# Editing an antibody against a PARP-type domain-containing protein

An arginine in a target loop sits between two aspartates of the antibody's light chain, a few residues along from a tyrosine surrounded by the heavy chain. The target is a PARP-type domain-containing protein from Eubacteriales, possibly a single domain of it, and the binder is an antibody Fv. All structures here are modelled, and every gain or loss in binding is predicted rather than measured.

Target: MQDCRKCGLAVSDAAEPQQIRCYASGRLIPPADQLHRWQCLYYMEPVVEDGNVLTAEQLYLIKQAELDAQK

Starting Fv: VH: QVQLVQSGAEVKETGESLNISCKVSGNISRINFVSWVRQMPGNGLEWMGRIDINYSITNYRPSFQGHVTISADKSTSTAYLQWRSLKASDTAMYYCARPRGGSDDDSDDSGNYIIWGQGTMVTVSS VL: EIVMTQSPLTLPVTPGAPASISCRSSQSLLDSYGEINLDWYLQKPGQSPQLLIYLASNRLSGVPDRFSGSGSGTDFTLKISRVEAEDVGVYYCMQDLYRFDFGQGTRLEIK

Computed backbone of the complex, before any changes:
């Protein structure tokens, strides 16, 4: 089950950690208690590479390359 | 309140270069996206691409890739749309747009919408 | 790319009558979404696009309550309960997950 708040593209600002945004759209992700079911077309599992969790920015570039290759 | 202010109208000739700008003012978060949208005379809206100003990460509509350059200056929070050599077909209205900014301009986060710049008219004559 | 298809492309309406504009996305996002990145814009003659409805059904402050948005999955509707002369213009739906994808526009005309 996908949860956009746990997506590898989910980002928060250190100053406001409760405000989660989607790096694919830039919009706020609603609090989980306002959603009955959430599934995102561009959902990405968090990725660990060489011991480092990839950032949302890095995952976005990977997703961009995948989508561009399908054209 | 986040605002997008675009540079002024341009009248150019075919073959000239051009750089138009979109300055983001107000609260800037970890995400600082600006999209460029073209509207040719009498036509609909076309997304050209997007940049994250903070990291200069771009995403182009394929039909525009190689034909325009989207860039940014992080220090001034400004996005740019650039042509090396204008064509008459580049005559259009150009908008910048982005998700509404952070919470410094009010406490009501229910306003989860896209804000737009005022537009920059570019006229290219041969 | 998500293709956004609007219908009708031209909509002549008698003043005071209701109007309905359809937008269909090429990708089914799912059976139930709390939030969908689907906005409605109106571009009046000679003006920039103005936001009416964001996230499928939320009316922007200042937009008259005769405008409403609804839908889920791939099918979305903008309704105007009673069309007024000031409503003339082109209506666009837009999806902004990953990129902006605009519908072709629906030209609303007073007949």
């Amino acid at each position: 089950m996908q949860d956009c708040r746990k997506c590898g593209l989910a980002v928060s600002d250190a100053a406001e950690p409760q405000q989660i945004r989607c790096y694919a759209s830039g919009r706020l992700i609603p609090p989980a208690d306002q959603l009955h079911r959430w599934q995102c077309l561009y959902y990405m599992e968090p990725v660990v590479e060489d011991g480092n969790v990839l950032t949302a920015e890095q995952l976005y570039l990977i997703k961009q390359a995948e989508l561009d290759a399908q054209k | 309140q986040v605002q997008l202010v675009q540079s002024g109208a341009e009248v150019k000739e075919t073959g000239e270069s051009l750089n138009i700008s979109c300055k983001v003012s107000g609260n800037i978060s970890r995400i600082n996206f600006v999209s460029w949208v073209r509207q040719m005379p009498g036509n609909g809206l076309e997304w050209m691409g997007r940049i994250d100003i903070n990291y200069s990460i771009t995403n182009y509509r394929p039909s525009f890739q190689g034909h325009v350059t989207i860039s940014a200056d992080k220090s001034t929070s400004t996005a740019y749309l650039q042509w090396r050599s204008l064509k008459a077909s580049d005559t259009a209205m150009y908008y910048c747009a982005r998700p509404r900014g952070g919470s410094d301009d009010d406490s009501d986060d229910s306003g989860n919408y896209i804000i737009w710049g005022q537009g920059t008219m570019v006229t290219v004559s041969s | 790319e998500i293709v956004m298809t609007q219908s009708p492309l031209t909509l002549p309406v008698t003043p005071g009558a209701p109007a309905s504009i359809s937008c269909r996305s090429s990708q089914s996002l799912l059976d139930s979404y709390g939030e969908i990145n689907l906005d409605w814009y109106l571009q009046k003659p000679g003006q920039s696009p103005q936001l009416l409805i964001y996230l499928a059904s939320n009316r922007l402050s200042g937009v008259p309550d005769r405008f409403s948005g609804s839908g889920s999955g791939t099918d979305f509707t903008l309704k105007i309960s009673r069309v007024e002369a000031e409503d003339v213009g082109v209506y666009y739906c837009m999806q902004d997950l990953y990129r902006f994808d605009f519908g072709q526009g629906t030209r609303l005309e007073i007949k």

Numbering runs sequentially along each chain. Antibody residues are called heavy or light, and all others belong to the target. The arginine is Arg27, paired with light Asp39 and Asp96, and the tyrosine is Tyr23. Each mutant is built on and compared with the reference, the best design so far.

## Light G34R

What happens when a side chain replaces light Gly34, which only grazes Trp38? The result is a predicted gain, and this mutant becomes the reference. The arginine rests against Trp38, plausibly adding contact with its ring, while heavy Tyr55 gains a hydrogen bond to Glu57.

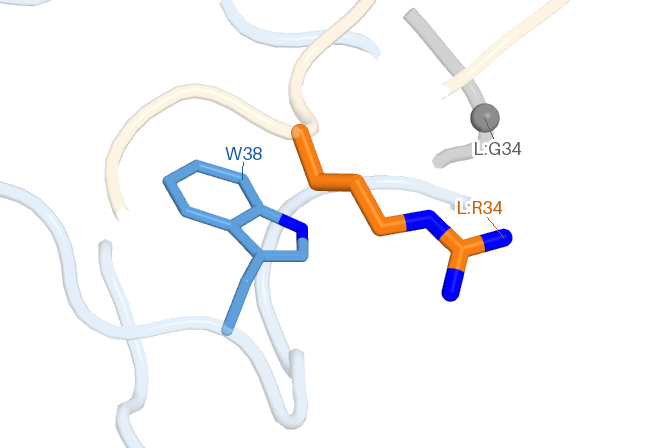
Light G34R beside Trp38, with the old binder overlaid on the new pose (old side chain gray, new orange, target blue). In every panel, a dashed line is a polar contact in that particular model; a bond that most other predictions lack is treated as absent in the text.

## Heavy D104Y

Can an aromatic ring contribute where heavy Asp104 has no steady contact? Predicted binding is essentially unchanged. The tyrosine meets Leu28, Pro30 and Pro31, but the pose shifts and contacts with Ser25, Glu57 and Tyr60 drop away, perhaps cancelling any benefit.

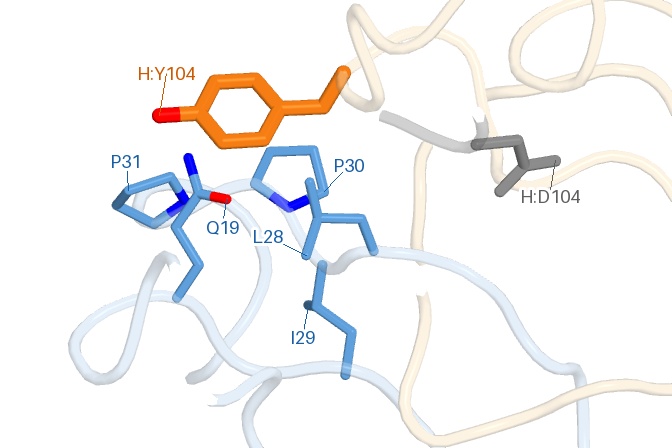
Heavy D104Y near Leu28, Pro30 and Pro31, with the old binder overlaid.

## Heavy F33W + P99R

Is there room for larger residues at heavy Phe33, against Tyr23, Ser25 and Gly26, and heavy Pro99, against Gly26? Together they bring a predicted gain and are kept. In a shifted pose, the tryptophan lies against Tyr23 and Tyr60 and hydrogen-bonds to the Tyr23 backbone, while the arginine bonds to the Ser25 backbone. Light Glu35 replaces light Asp39 in pairing with Arg27. The new bonds may outweigh having two arginines close together, though neither edit is tested alone.

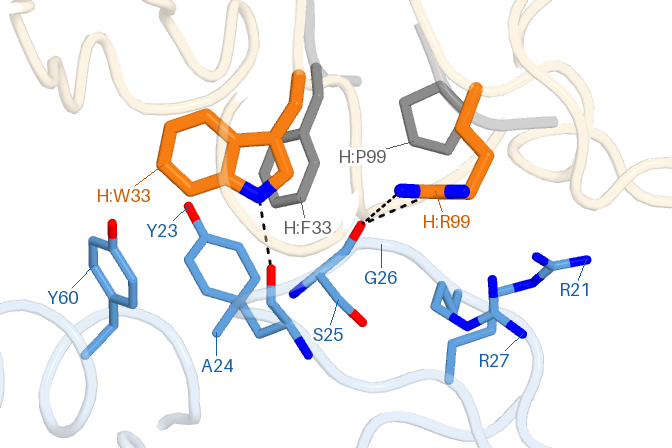
Heavy F33W + P99R around Tyr23, Ser25, Arg27 and Tyr60.

## Heavy D104Y again

Does this pose change matters for heavy Asp104, still without a steady partner? Again there is no appreciable predicted change. The tyrosine now touches Glu16 and Gln19, suggesting a flexible loop tip with no specific pocket.

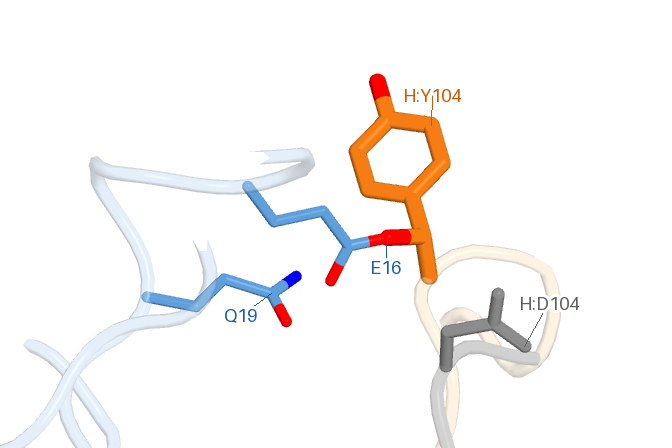
Heavy D104Y near Glu16 and Gln19, with the old binder overlaid.

## Heavy D104Y + light R34G

What if that tyrosine comes with reverting light Arg34, now only skimming Asp33? A predicted loss follows. Both new residues make only faint contacts, and heavy Asn112 releases Leu28. Since D104Y alone is neutral, the reversion is the likelier cause in this setting.

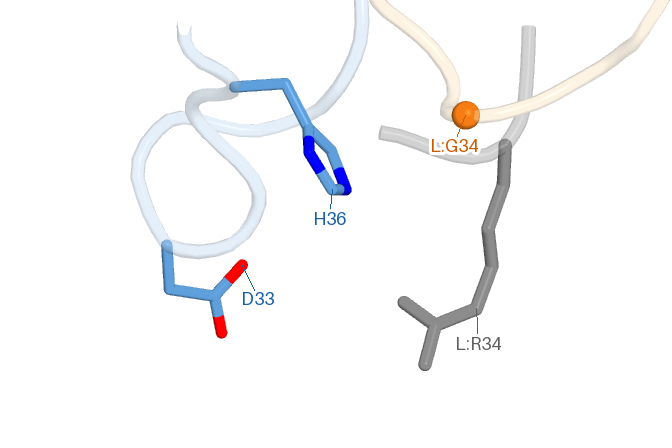
Light R34G near Asp33 and His36.

## Heavy N112T + light Y33R + E35A + D96N

How much rests on this group? Heavy Asn112 bonds to the Leu28 backbone, light Glu35 salt-bridges Arg27, light Asp96 grazes Arg27, and light Tyr33 brushes Asp33, His36 and Trp38. The predicted loss is large. None of the replacements holds a steady contact. Removing two acids near Arg27 while adding a positive charge is a plausible cause, as is losing the backbone bond.

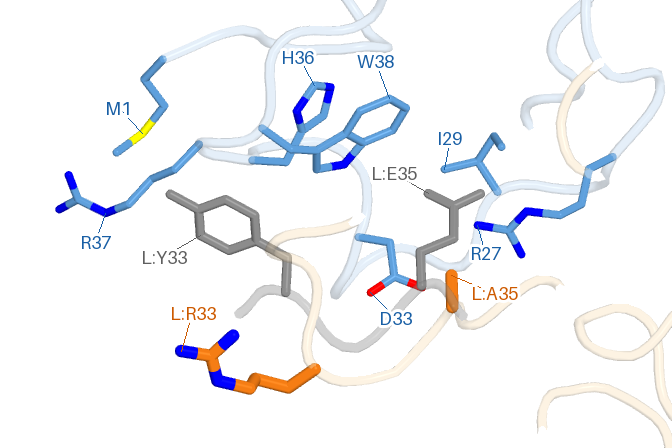
Light E35A + Y33R near Arg27, Asp33 and Trp38.

## Heavy D109T + N112T

Can threonines stand in for heavy Asp109, barely reaching Pro30, and heavy Asn112, holding Leu28? This mutant shows a predicted loss. Neither threonine engages the target steadily. The shorter, branched residue at heavy 112 probably cannot reproduce the amide's backbone bond.

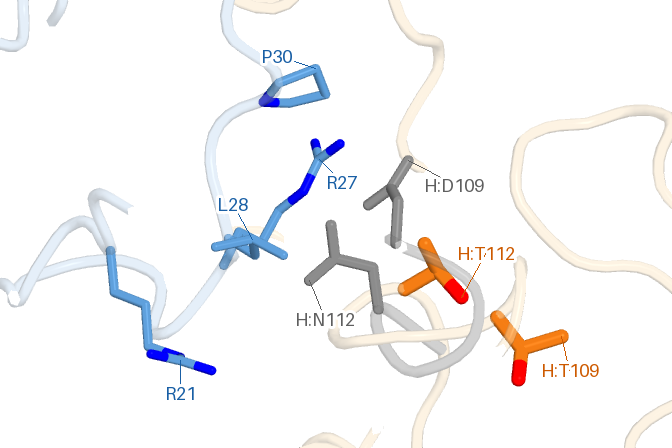
Heavy N112T + D109T near Arg27, Leu28 and Pro30.

## Heavy I28T + G111Y + light D31E + R34G

Do edits at the margins matter? Heavy Ile28 and Gly111 have no steady partners, light Asp31 lies against Trp38, and light Arg34 skims Asp33. The combination yields a predicted gain, and all four are carried forward. The new residues touch little, although heavy Ile57 now reaches Tyr23 and heavy Arg99 meets Gly26. The contacts do not clearly explain the gain, but light Arg34 is evidently dispensable in this combination.

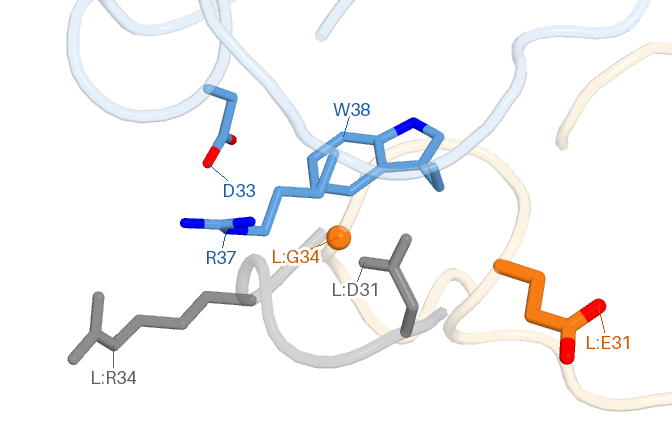
Light D31E + R34G near Asp33, Arg37 and Trp38.

## Heavy D106M + N112G

What comes of changing heavy Asp106, which brushes Leu28, and heavy Asn112, which contacts Arg27 and bonds to Leu28? The model predicts a loss. Methionine settles against Gln19 and Leu28, but glycine makes no steady contact. Nonpolar packing apparently fails to replace the backbone bond.

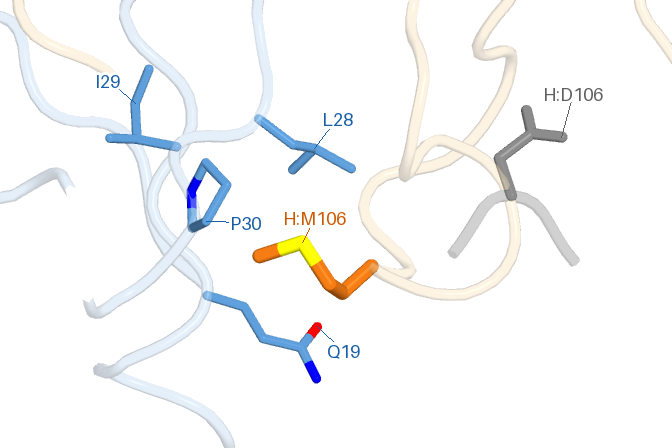
Heavy D106M near Gln19 and Leu28, with the old binder overlaid.

## Heavy D52S + I57L + N112Q + light Y98G

Can four contact residues change together? Heavy Asp52 hydrogen-bonds to Tyr23, heavy Ile57 touches Tyr23, Glu57, Tyr60 and Leu61, heavy Asn112 holds Leu28, and light Tyr98 covers Ala24, Ser25, Leu41 and Tyr42. The outcome is a large predicted loss. No reliable pose emerges, perhaps because several anchors change at once.

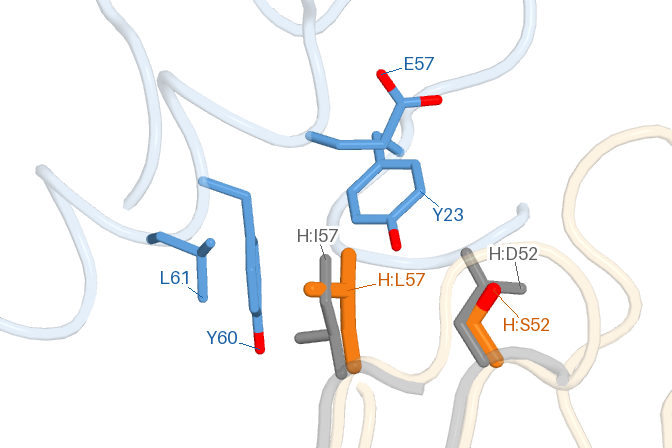
Heavy I57L + D52S near Tyr23, Glu57, Tyr60 and Leu61, with the mutant laid onto the earlier pose.

## Heavy I57V + Y111P

What about trimming heavy Ile57, between Tyr23 and the helix, while replacing the unengaged heavy Tyr111? The prediction stays level. Valine keeps Tyr60 and Leu61 but misses Tyr23 and Glu57, and proline picks up Leu28. These differences may be minor or may offset each other.

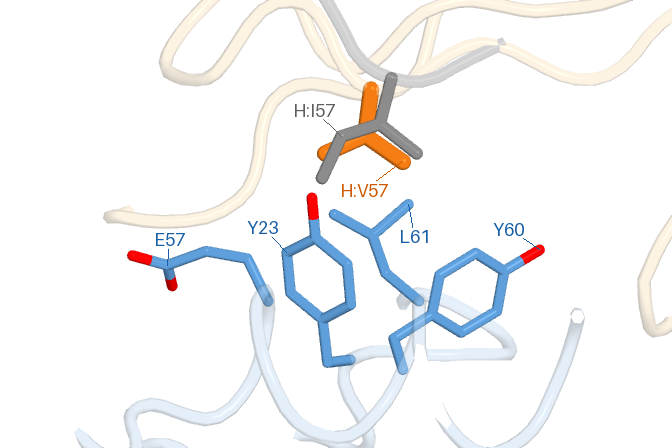
Heavy I57V among Tyr23, Glu57, Tyr60 and Leu61.

## Heavy D52E + Y55Q

How exacting are heavy Asp52, bonded to Tyr23, and heavy Tyr55, bonded to Glu57? Predicted binding barely moves. Glutamate preserves the Tyr23 bond, while glutamine touches Glu57 without bonding. The acid's length seems flexible, and the Glu57 bond expendable.

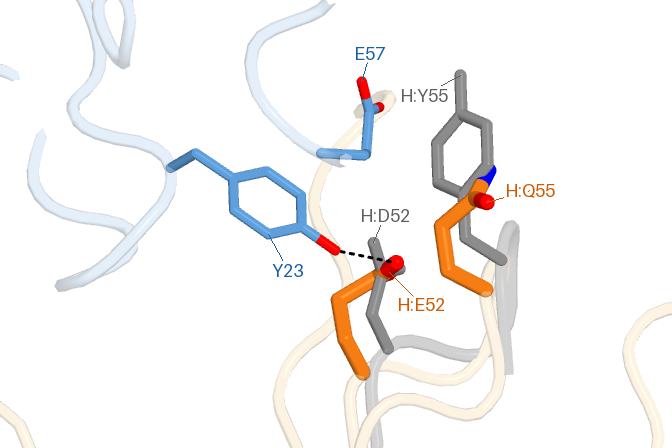
Heavy Y55Q + D52E beside Tyr23 and Glu57.

## Heavy R30K + S107G

What follows from replacing heavy Arg30, against Val11, and heavy Ser107, just brushing Gln19? Neither gain nor loss is predicted. Lysine keeps the Val11 contact, presumably through its similarly long side chain, and glycine gives up very little.

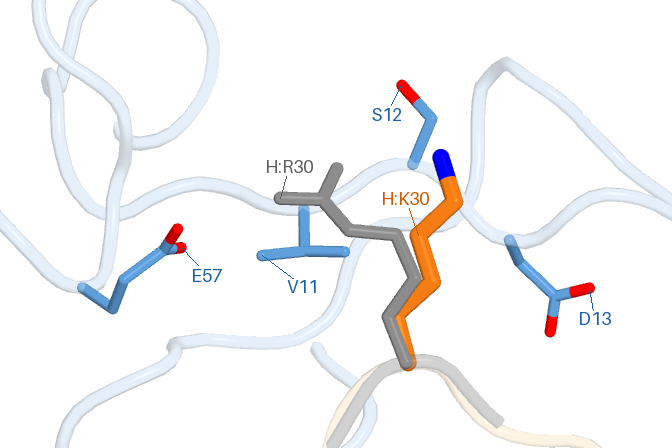
Heavy R30K near Val11, Asp13 and Glu57.

## Light Y33S + Y98F

Can two tyrosines be pared back, light Tyr33 at the edge of Trp38 and light Tyr98 across Ala24, Ser25, Leu41 and Tyr42? The pair gives a predicted loss. Serine gains hydrogen bonds to Asp33, but phenylalanine misses Leu41, and light Glu31 ends up near the like-charged Asp33. The missing hydroxyl or the repulsion could be responsible.

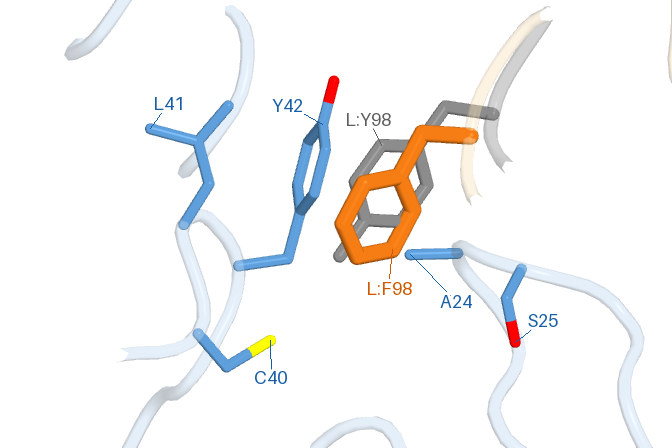
Light Y98F near Ala24, Ser25, Leu41 and Tyr42.

## Heavy S29D + D52Y + R99E + light E35K

What does rearranging charges do? Heavy Ser29 grazes Arg21, heavy Asp52 bonds to Tyr23, heavy Arg99 bonds to the Ser25 backbone, and light Glu35 pairs with Arg27. A large loss is predicted. In a different pose, the new tyrosine turns to Glu57 and Leu61, the new acids find no steady partners, and lysine hardly touches Arg27. Losing three polar anchors together is the likely reason.

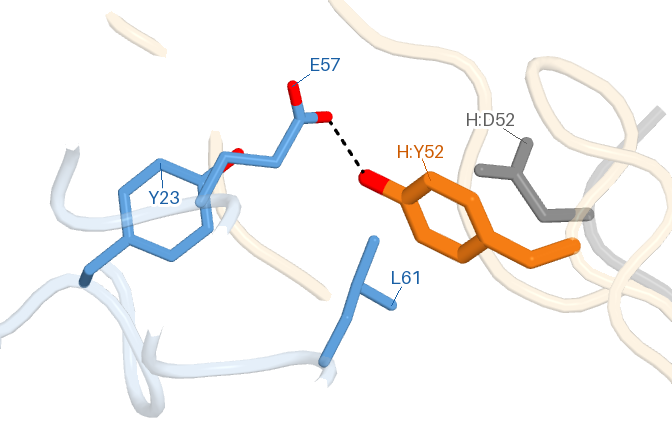
Heavy D52Y near Tyr23, Glu57 and Leu61, with the old binder overlaid.

## Heavy I57L + D104S + Y111G + light Y98R

How do swaps fare at heavy Ile57, against Tyr23 and the helix, light Tyr98, on its four-residue patch, and the unengaged heavy Asp104 and Tyr111? They amount to a predicted loss. Leucine misses Tyr60, arginine retains only Tyr42, and the other two contribute little contact. A flexible, charged side chain probably covers this patch less well than a ring.

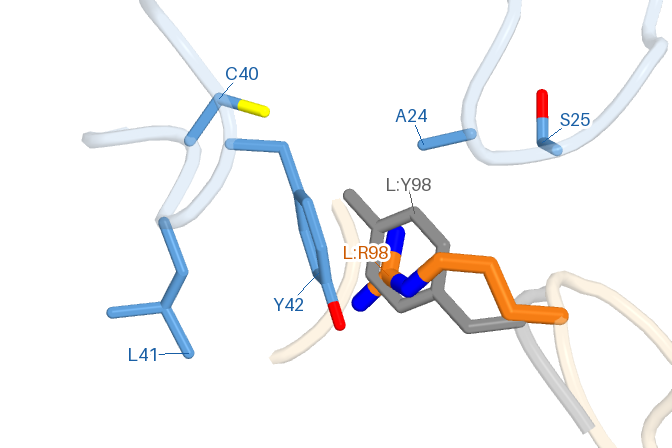
Light Y98R near Ala24, Ser25, Leu41 and Tyr42.

## Heavy T28S + I31L

Do close relatives suit heavy Thr28, without steady contacts, and heavy Ile31, against Val11, Arg21 and Tyr23? The predicted result is a tie. Serine grazes Asp13, and leucine keeps all three partners while adding Gly26. Either aliphatic shape seems to fit.

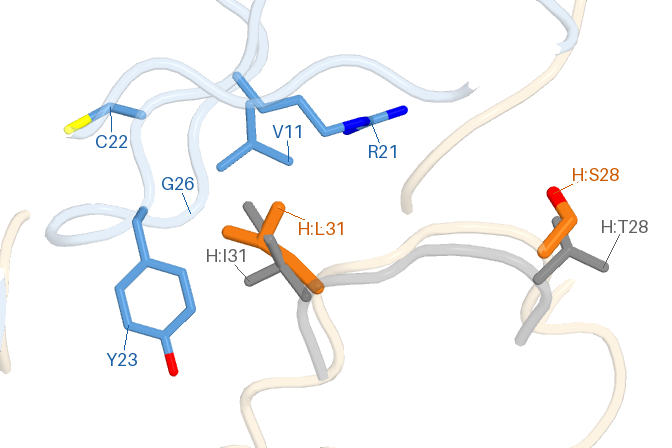
Heavy I31L + T28S near Val11, Arg21, Tyr23 and Gly26.

## Heavy Y111P + light E31D + Y33N + Y98H

What happens on replacing the unengaged heavy Tyr111, light Glu31 and Tyr33, both grazing Trp38, and light Tyr98, spanning Ala24, Ser25, Leu41 and Tyr42? This is a predicted loss. Proline reaches Leu28, aspartate salt-bridges Arg27 and asparagine meets Asp33, but histidine misses Leu41. Every mutant replacing light Tyr98 fares worse, which suggests it matters, although it is never changed alone.

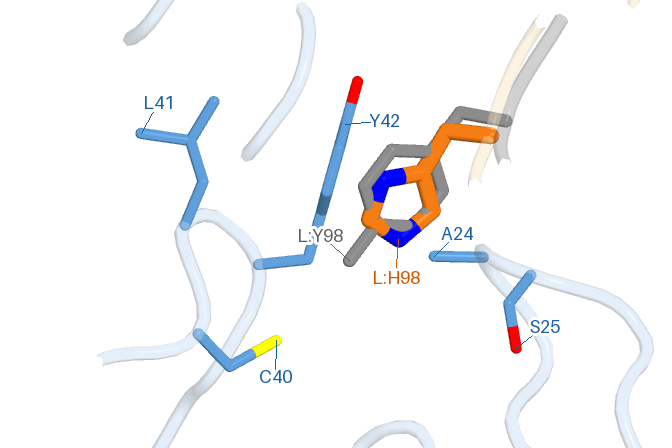
Light Y98H near Ala24, Ser25, Leu41 and Tyr42.

## What the target wants

The best design carries heavy I28T + F33W + P99R + G111Y and light D31E, with light 34 back to glycine. It shows a large predicted gain over the start, with a confidently modelled interface.

Final Fv: VH: QVQLVQSGAEVKETGESLNISCKVSGNTSRINWVSWVRQMPGNGLEWMGRIDINYSITNYRPSFQGHVTISADKSTSTAYLQWRSLKASDTAMYYCARRRGGSDDDSDDSYNYIIWGQGTMVTVSS VL: EIVMTQSPLTLPVTPGAPASISCRSSQSLLESYGEINLDWYLQKPGQSPQLLIYLASNRLSGVPDRFSGSGSGTDFTLKISRVEAEDVGVYYCMQDLYRFDFGQGTRLEIK

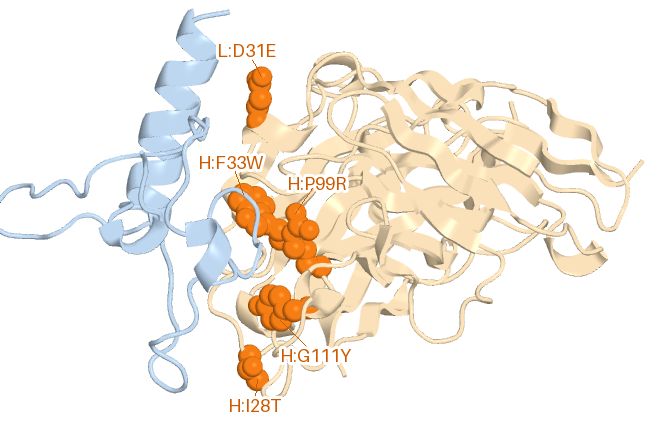
The final complex, with the target pale blue, the binder pale orange and side chains that differ from the start as orange spheres.

The predictions favor gripping the target loop from Tyr23 to Leu28 through its backbone, with tryptophan at heavy 33, arginines at heavy 50 and 99, and asparagine at heavy 112. They also favor an acid at heavy 52 for Tyr23, an acid at light 35 for Arg27, and tyrosine at light 98 reaching Leu41 and Tyr42. Aliphatic residues suit heavy 31, beside Val11, and heavy 57, against Tyr60 and Leu61.

Mutants that remove the charge partner of Arg27 or replace heavy Asn112 or light Tyr98 all show predicted losses, so these changes are best avoided, though the evidence comes from combined edits. Extra contacts from the heavy loop tip around position 104 bring no predicted benefit.